Scientist: The target is a bacterial CBS domain-containing protein, with this sequence: MKTVNDVMQHKLRGGASAEVFSIAPIASVYEAIEMMSDCHVGALPVMIDDKLVGIVSERDYARKVILKDKSSKQTRVSEIMTREVVTVTARDRVADCVDLMTNHHIRHLVVVEEGVVTGMLSLRDLFNEIIDEQSETIGQLEGYIRGGQ

The starting binder is: DDDDDDEDEEVEEFEEEVEALLEEFVAEAANGDNKGALRAFLRFLIKARRAYVEHVTARRRLSPASRARMRAIFERVKRRAMEYLLRVFDKNDQ

Colleague: All effects on binding here are estimated from modeled structures, and none has been tested experimentally.

Scientist: What happens with binder substitutions Y to W at position 52, K to L at 78 and F to M at 89?

Colleague: Y52 has no steady partner, K78 lies against target I131, and F89 against target T102, R107 and L123. The predicted effect is neutral, so the starting design stays. W52 reaches target I138, L141 and E142, L78 adds target Q134, and M89 trades target T102 for F127, all without evident benefit.

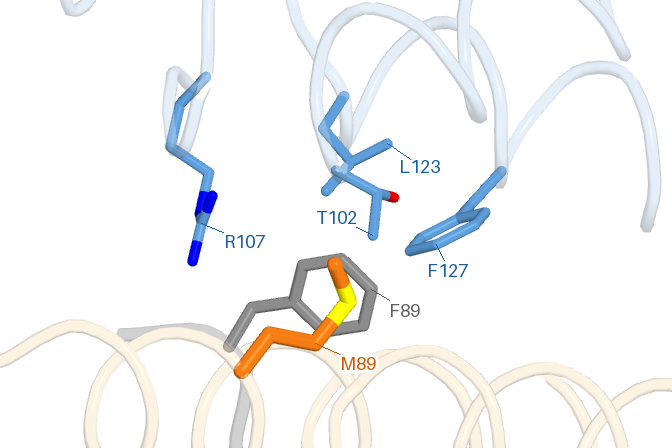
F to M at position 89, old side chain gray and new orange, with target T102, R107, L123 and F127 in blue. Only one of the repeated predictions is pictured each time, with dashes for its possible hydrogen bonds; the text counts only contacts that most of the models share.

Scientist: And L to M at position 45, R to K at 71 and F to V at 89?

Colleague: L45 makes a backbone hydrogen bond to target Q134, R71 has no regular contact, and F89 sits as before. The calculation strongly disfavors this variant. M45 meets target I131 and I138, but V89 retains only a backbone bond to target R107. Valine may be too short to fill the site.

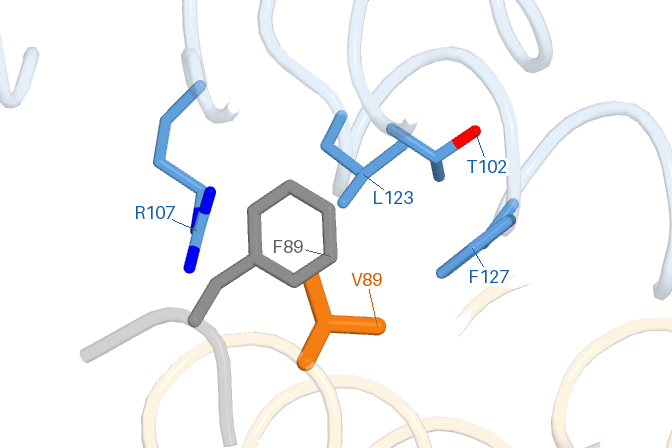
F to V at position 89, beside target T102, R107, L123 and F127.

Scientist: What about L to F at position 45, V to A at 53 and F to L at 89?

Colleague: L45 and F89 start with those same contacts, and V53 has no steady one. The predicted effect is strongly negative. Leucine also loses the packing at 89, suggesting that hydrophobicity alone is insufficient. However, F45 meets target I131 and I138 as M45 does, so position 45 could share the blame.

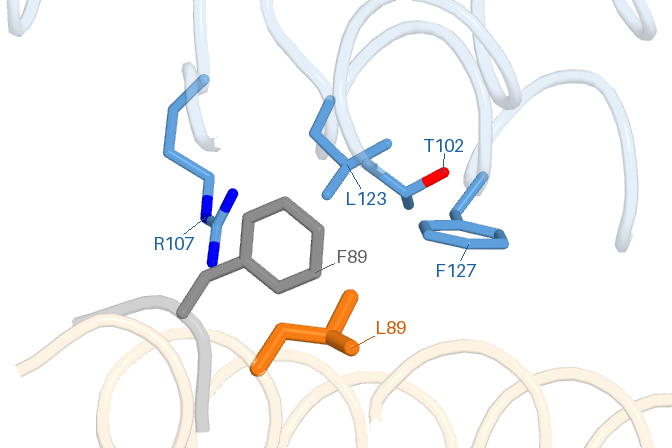
F to L at position 89, beside target T102, R107, L123 and F127.

Scientist: How about V to R at position 56, T to L at 57 and F to M at 89?

Colleague: V56 and T57, on the binder's second helix, lack steady contacts, while F89, on its third, lies by target L123. This variant is favored and becomes the best design so far. R56 forms a salt bridge with target E142, L57 meets target I145, and M89 reaches target F127. Since M89 also appears in a neutral variant, the second helix's added contacts plausibly help.

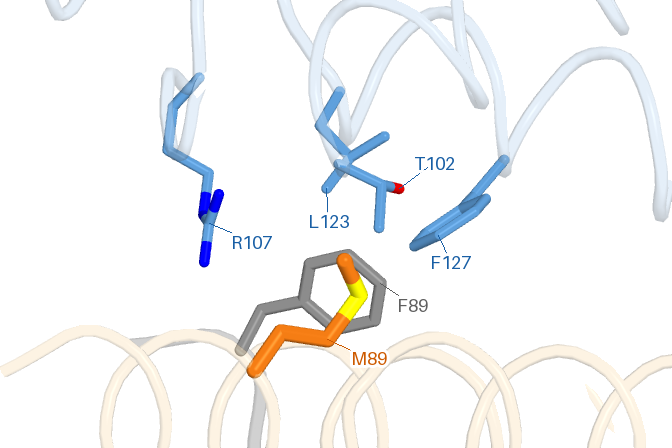
F to M at position 89, among target T102, R107, L123 and F127.

Scientist: From there, N to T at position 34, R to K at 79 and D to E at 90?

Colleague: N34 grazes target T102, R79 engages target N128, I131 and D132, and D90 pairs with target R107. This is strongly disfavored. T34 settles against target T102, but K79 loses its polar bonds and E90 switches to target R59. Keeping the charge apparently cannot substitute for side-chain geometry.

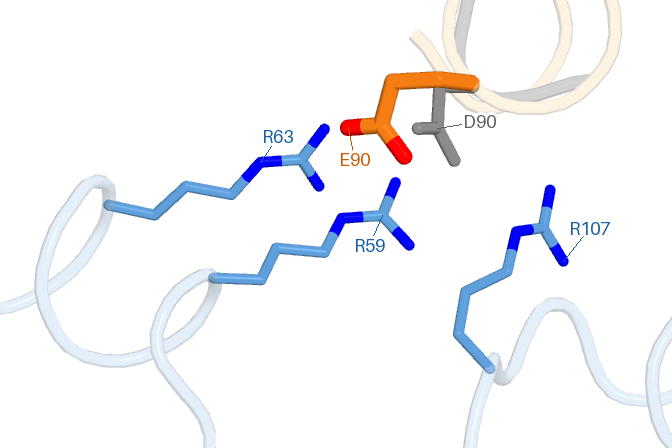
D to E at position 90, with target R59, R63 and R107.

Scientist: And K to R at position 35, R to D at 61 and R to V at 79?

Colleague: K35 contacts target D99, T102 and N103, loop residue R61 has no steady partner, and R79 bridges to target D132. The prediction hardly moves, and nothing is kept. R35 holds target D99 and N103, while V79 only brushes target I131. R79's bonds thus look dispensable, casting suspicion on E90 in the previous variant.

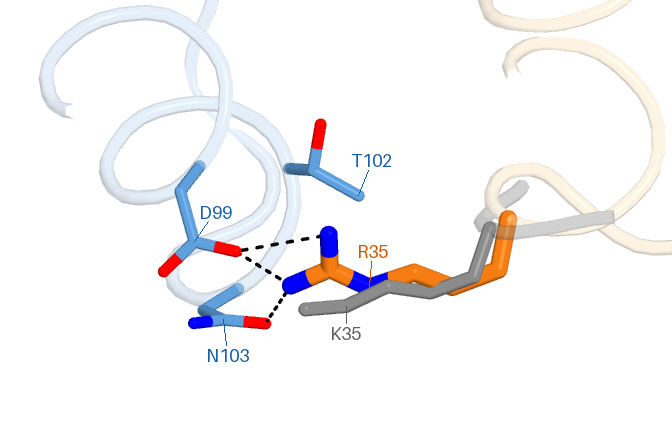
K to R at position 35, with target D99, T102 and N103.

Scientist: What of L to S at position 57, R to Y at 61 and L to K at 85?

Colleague: L57 rests on target I145 and L85 on target F127, with R61 unengaged. The predicted effect is strongly negative. No reliable binding arrangement emerges, so new contacts are unknown. Putting polar side chains against two hydrophobic spots is a plausible cause.

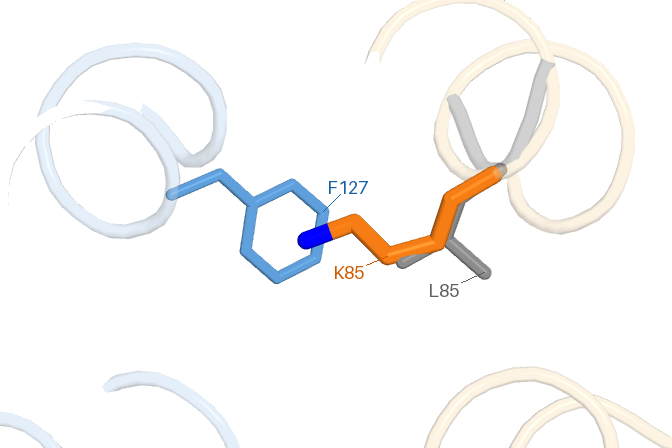
L to K at position 85, overlaid on the earlier design's pose beside target F127.

Scientist: Next, E to T at position 10, L to Y at 42 and E to L at 75?

Colleague: E10 has no lasting contact, L42 grazes target I130, and E75 hydrogen-bonds to target S135 while close to target D132. The calculation favors this, making it the best design so far. Y42 and L75 touch the target only lightly, so the gain may come from removing repulsion between two negative charges.

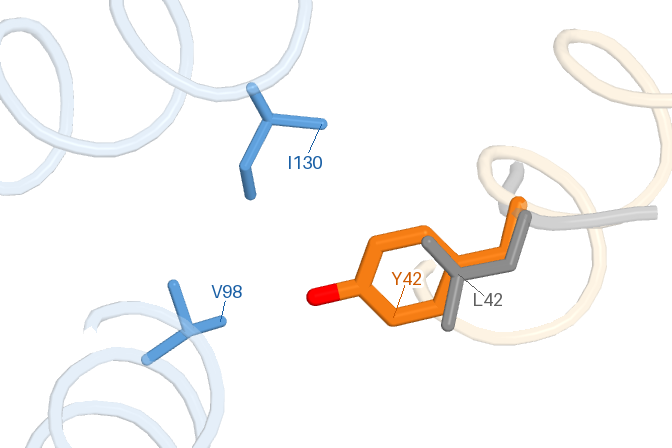
L to Y at position 42, near target V98 and I130.

Scientist: Then L to Q at position 38, L to F at 85 and D to S at 93?

Colleague: L38 and L85 share target F127, L38 also meets target V98, and D93 bonds with target H105 and R107. The variant is strongly disfavored. F85 keeps its contact, but Q38 leaves target F127 and S93 loses both partners. Their new hydrogen bonds apparently cannot replace the lost packing and salt bridge.

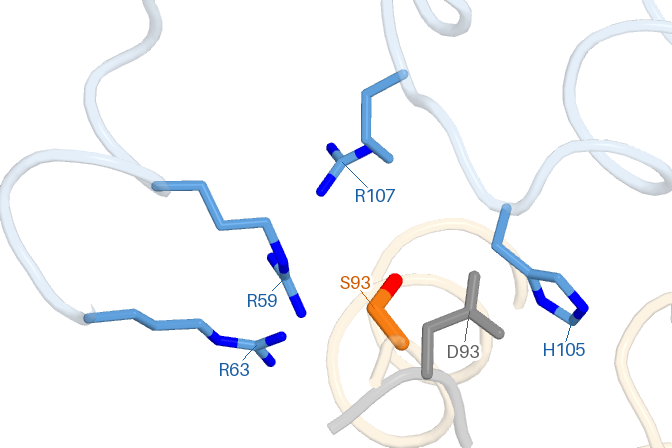
D to S at position 93, with target R59, R63, H105 and R107.

Scientist: What about R to I at position 56, E to D at 83 and M to F at 89?

Colleague: R56 pairs with target E142, E83 with target R124, and M89 covers target T102, L123 and F127. The predicted effect is negative. D83 keeps its salt bridge, but I56 cannot form one and F89 misses target F127. Either loss could be responsible.

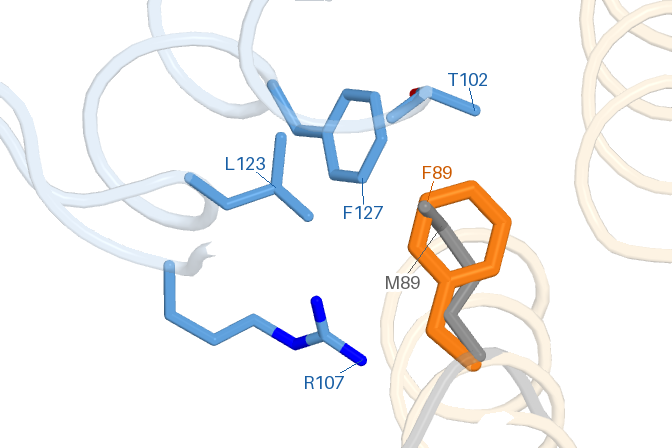
M to F at position 89, beside target T102, R107, L123 and F127.

Scientist: And A to L at position 40, Y to W at 52 and R to P at 60?

Colleague: A40 lacks a steady partner, Y52 now contacts target I138 and E142, and R60 grazes target Q149. The calculation is indifferent, so these are not carried forward. P60 rests on target Q149, and W52 adds target L141 and I145 but loses tyrosine's hydrogen bond to target E142, perhaps an even trade.

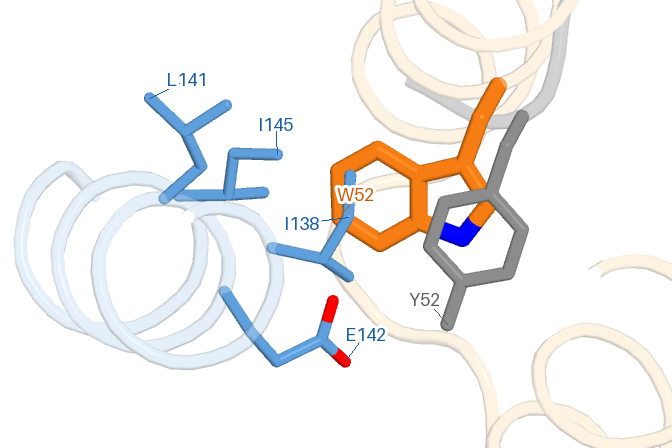
Y to W at position 52, with target I138, L141, E142 and I145.

Scientist: How do F to M at position 74, E to T at 83 and D to L at 90 fare?

Colleague: F74 lies against target I138, while E83 and D90 pair with target R124 and R107. The calculation strongly disfavors the change. Both salt bridges vanish and M74 makes only glancing contact. Leaving those arginines without these acidic partners probably contributes.

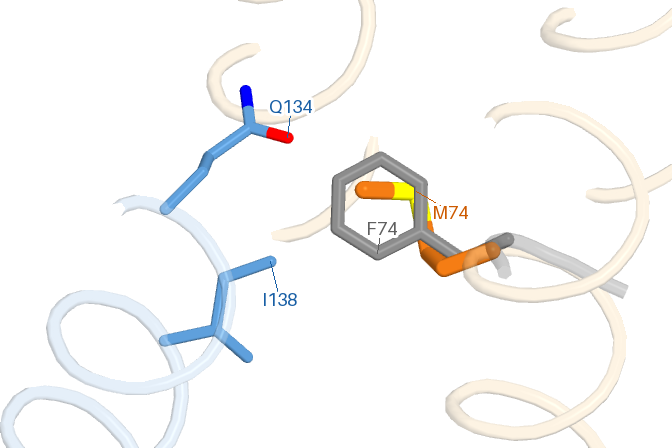
F to M at position 74, near target Q134 and I138.

Scientist: And R to T at position 61, M to D at 89 and Q to E at 94?

Colleague: R61 and Q94 only skim the target, whereas M89 occupies its patch around L123 and F127. The predicted effect is strongly negative. D89 gains a salt bridge to target R107 but loses target T102 and F127. A charge is likely costly on this largely nonpolar surface.

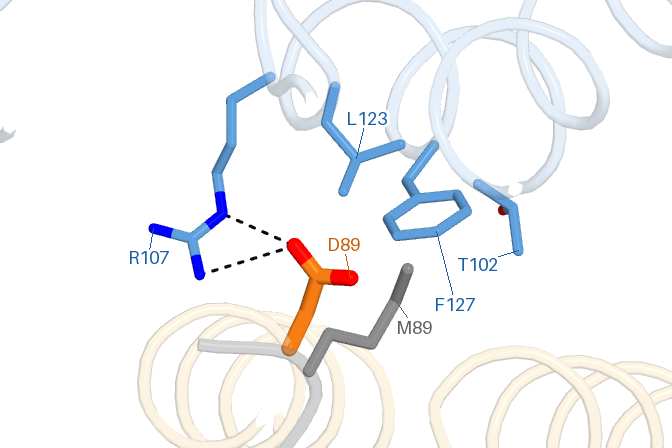
M to D at position 89, among target T102, R107, L123 and F127.

Scientist: What follows from R to K at position 61, F to Y at 74 and M to S at 89?

Colleague: R61 brushes target R146 and Q149, F74 meets target I138, and M89 fills that same patch. This is disfavored. The binder shifts, with Y74 hydrogen-bonding to target E136 and S89 scarcely reaching target R107. Losing nonpolar anchors may let it slide.

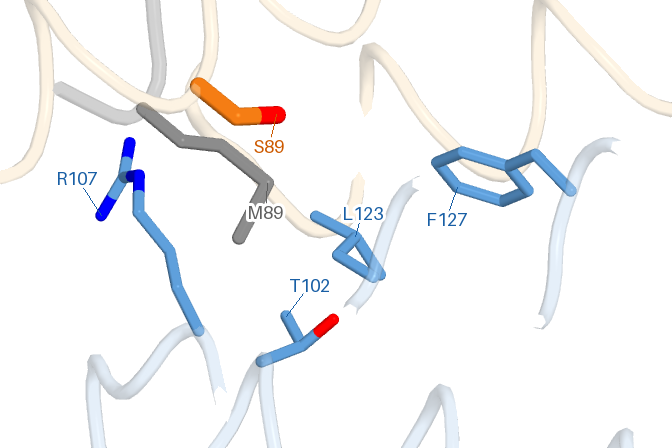
M to S at position 89, with target T102, R107, L123 and F127.

Scientist: How about R to T at position 49, V to F at 53 and M to Y at 82?

Colleague: R49 touches target Q134 and I138, V53 target L141, and M82 target F127, N128 and I131. The predicted effect is strongly negative, which the contacts do not readily explain. T49 keeps its partners and both aromatics gain some. Binder L57 does lose target I145, so extra bulk may disturb the fit.

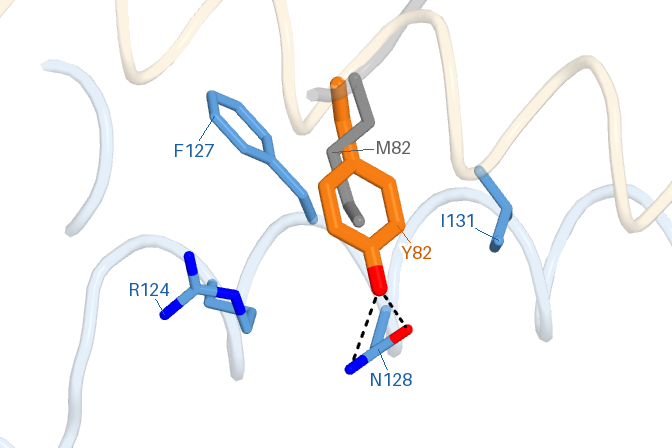
M to Y at position 82, with target R124, F127, N128 and I131.

Scientist: And N to L at position 34, F to Y at 41 and L to E at 86?

Colleague: N34 and F41 make light contacts, while L86 nestles among target L123, R124 and F127. This variant is strongly disfavored, and the binder cannot be placed with confidence. Burying glutamate's charge is a likely problem, even with an arginine nearby.

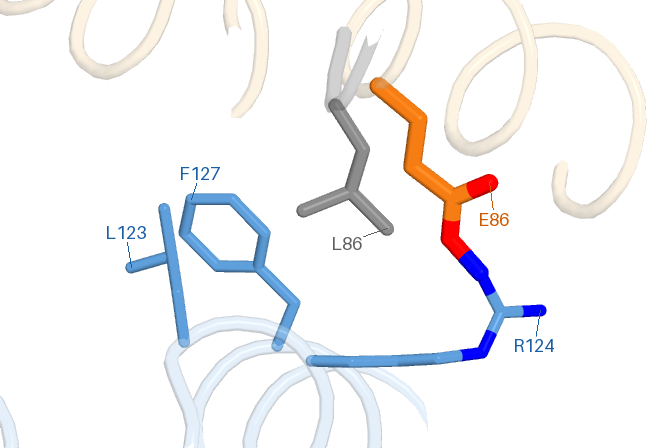
L to E at position 86, with target L123, R124 and F127.

Scientist: What about D to E at position 5, Y to W at 52 and K to L at 78?

Colleague: D5 has no steady contact, Y52 meets target I138 and E142, and K78 touches target I131 while hydrogen-bonding to target Q134 and S135. The predicted effect is positive, and all three are kept. W52 spreads onto target L141 and I145, and L78 lies against target I131 and Q134. Broader nonpolar packing may help, but this pair also appears in a neutral variant, so any benefit seems to depend on the surrounding sequence.

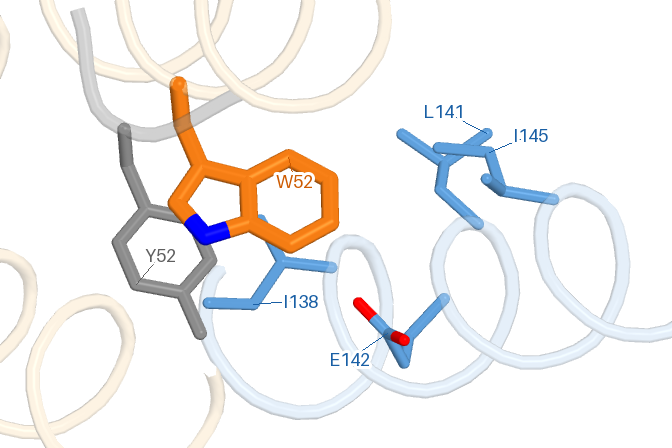
Y to W at position 52, beside target I138, L141, E142 and I145.

Scientist: Which design is best overall?

Colleague: That one, which the calculation strongly favors over the start: DDDDEDEDETVEEFEEEVEALLEEFVAEAANGDNKGALRAFYRFLIKARRAWVEHRLARRRLSPASRARMRAIFLRVLRRAMEYLLRVMDKNDQ

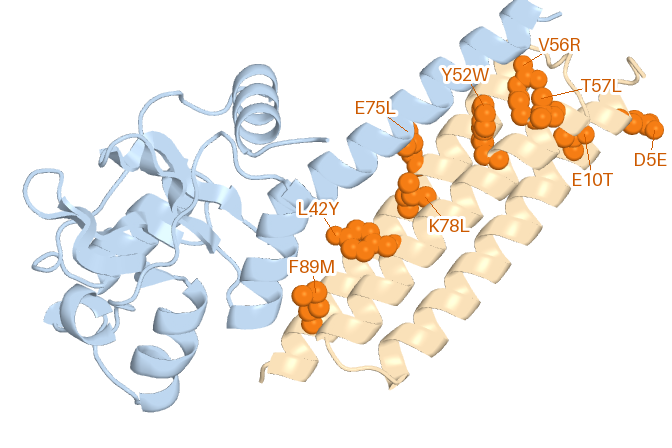
The final complex, target pale blue and binder pale orange, with side chains that differ from the start as orange spheres.

Scientist: So what does this target want from a binder?

Colleague: Substitutions come in groups, so individual roles are inferred. The predictions favor nonpolar binder residues L38, M82, L85, L86 and M89 around target F127, flanked by acids: E83 for target R124, and D90 and D93 for target R107. Farther along, they favor L78 against target I131, then F74, W52 and L57 along target I138 to I145, with R56 pairing with target E142.

They argue against small or charged residues at binder position 89, charges at 85 and 86, and probably an acid at 75 or extra bulk at 53 and 82. Even substitutions that keep charge or hydrophobicity need care, because the side chain must still reach its partner.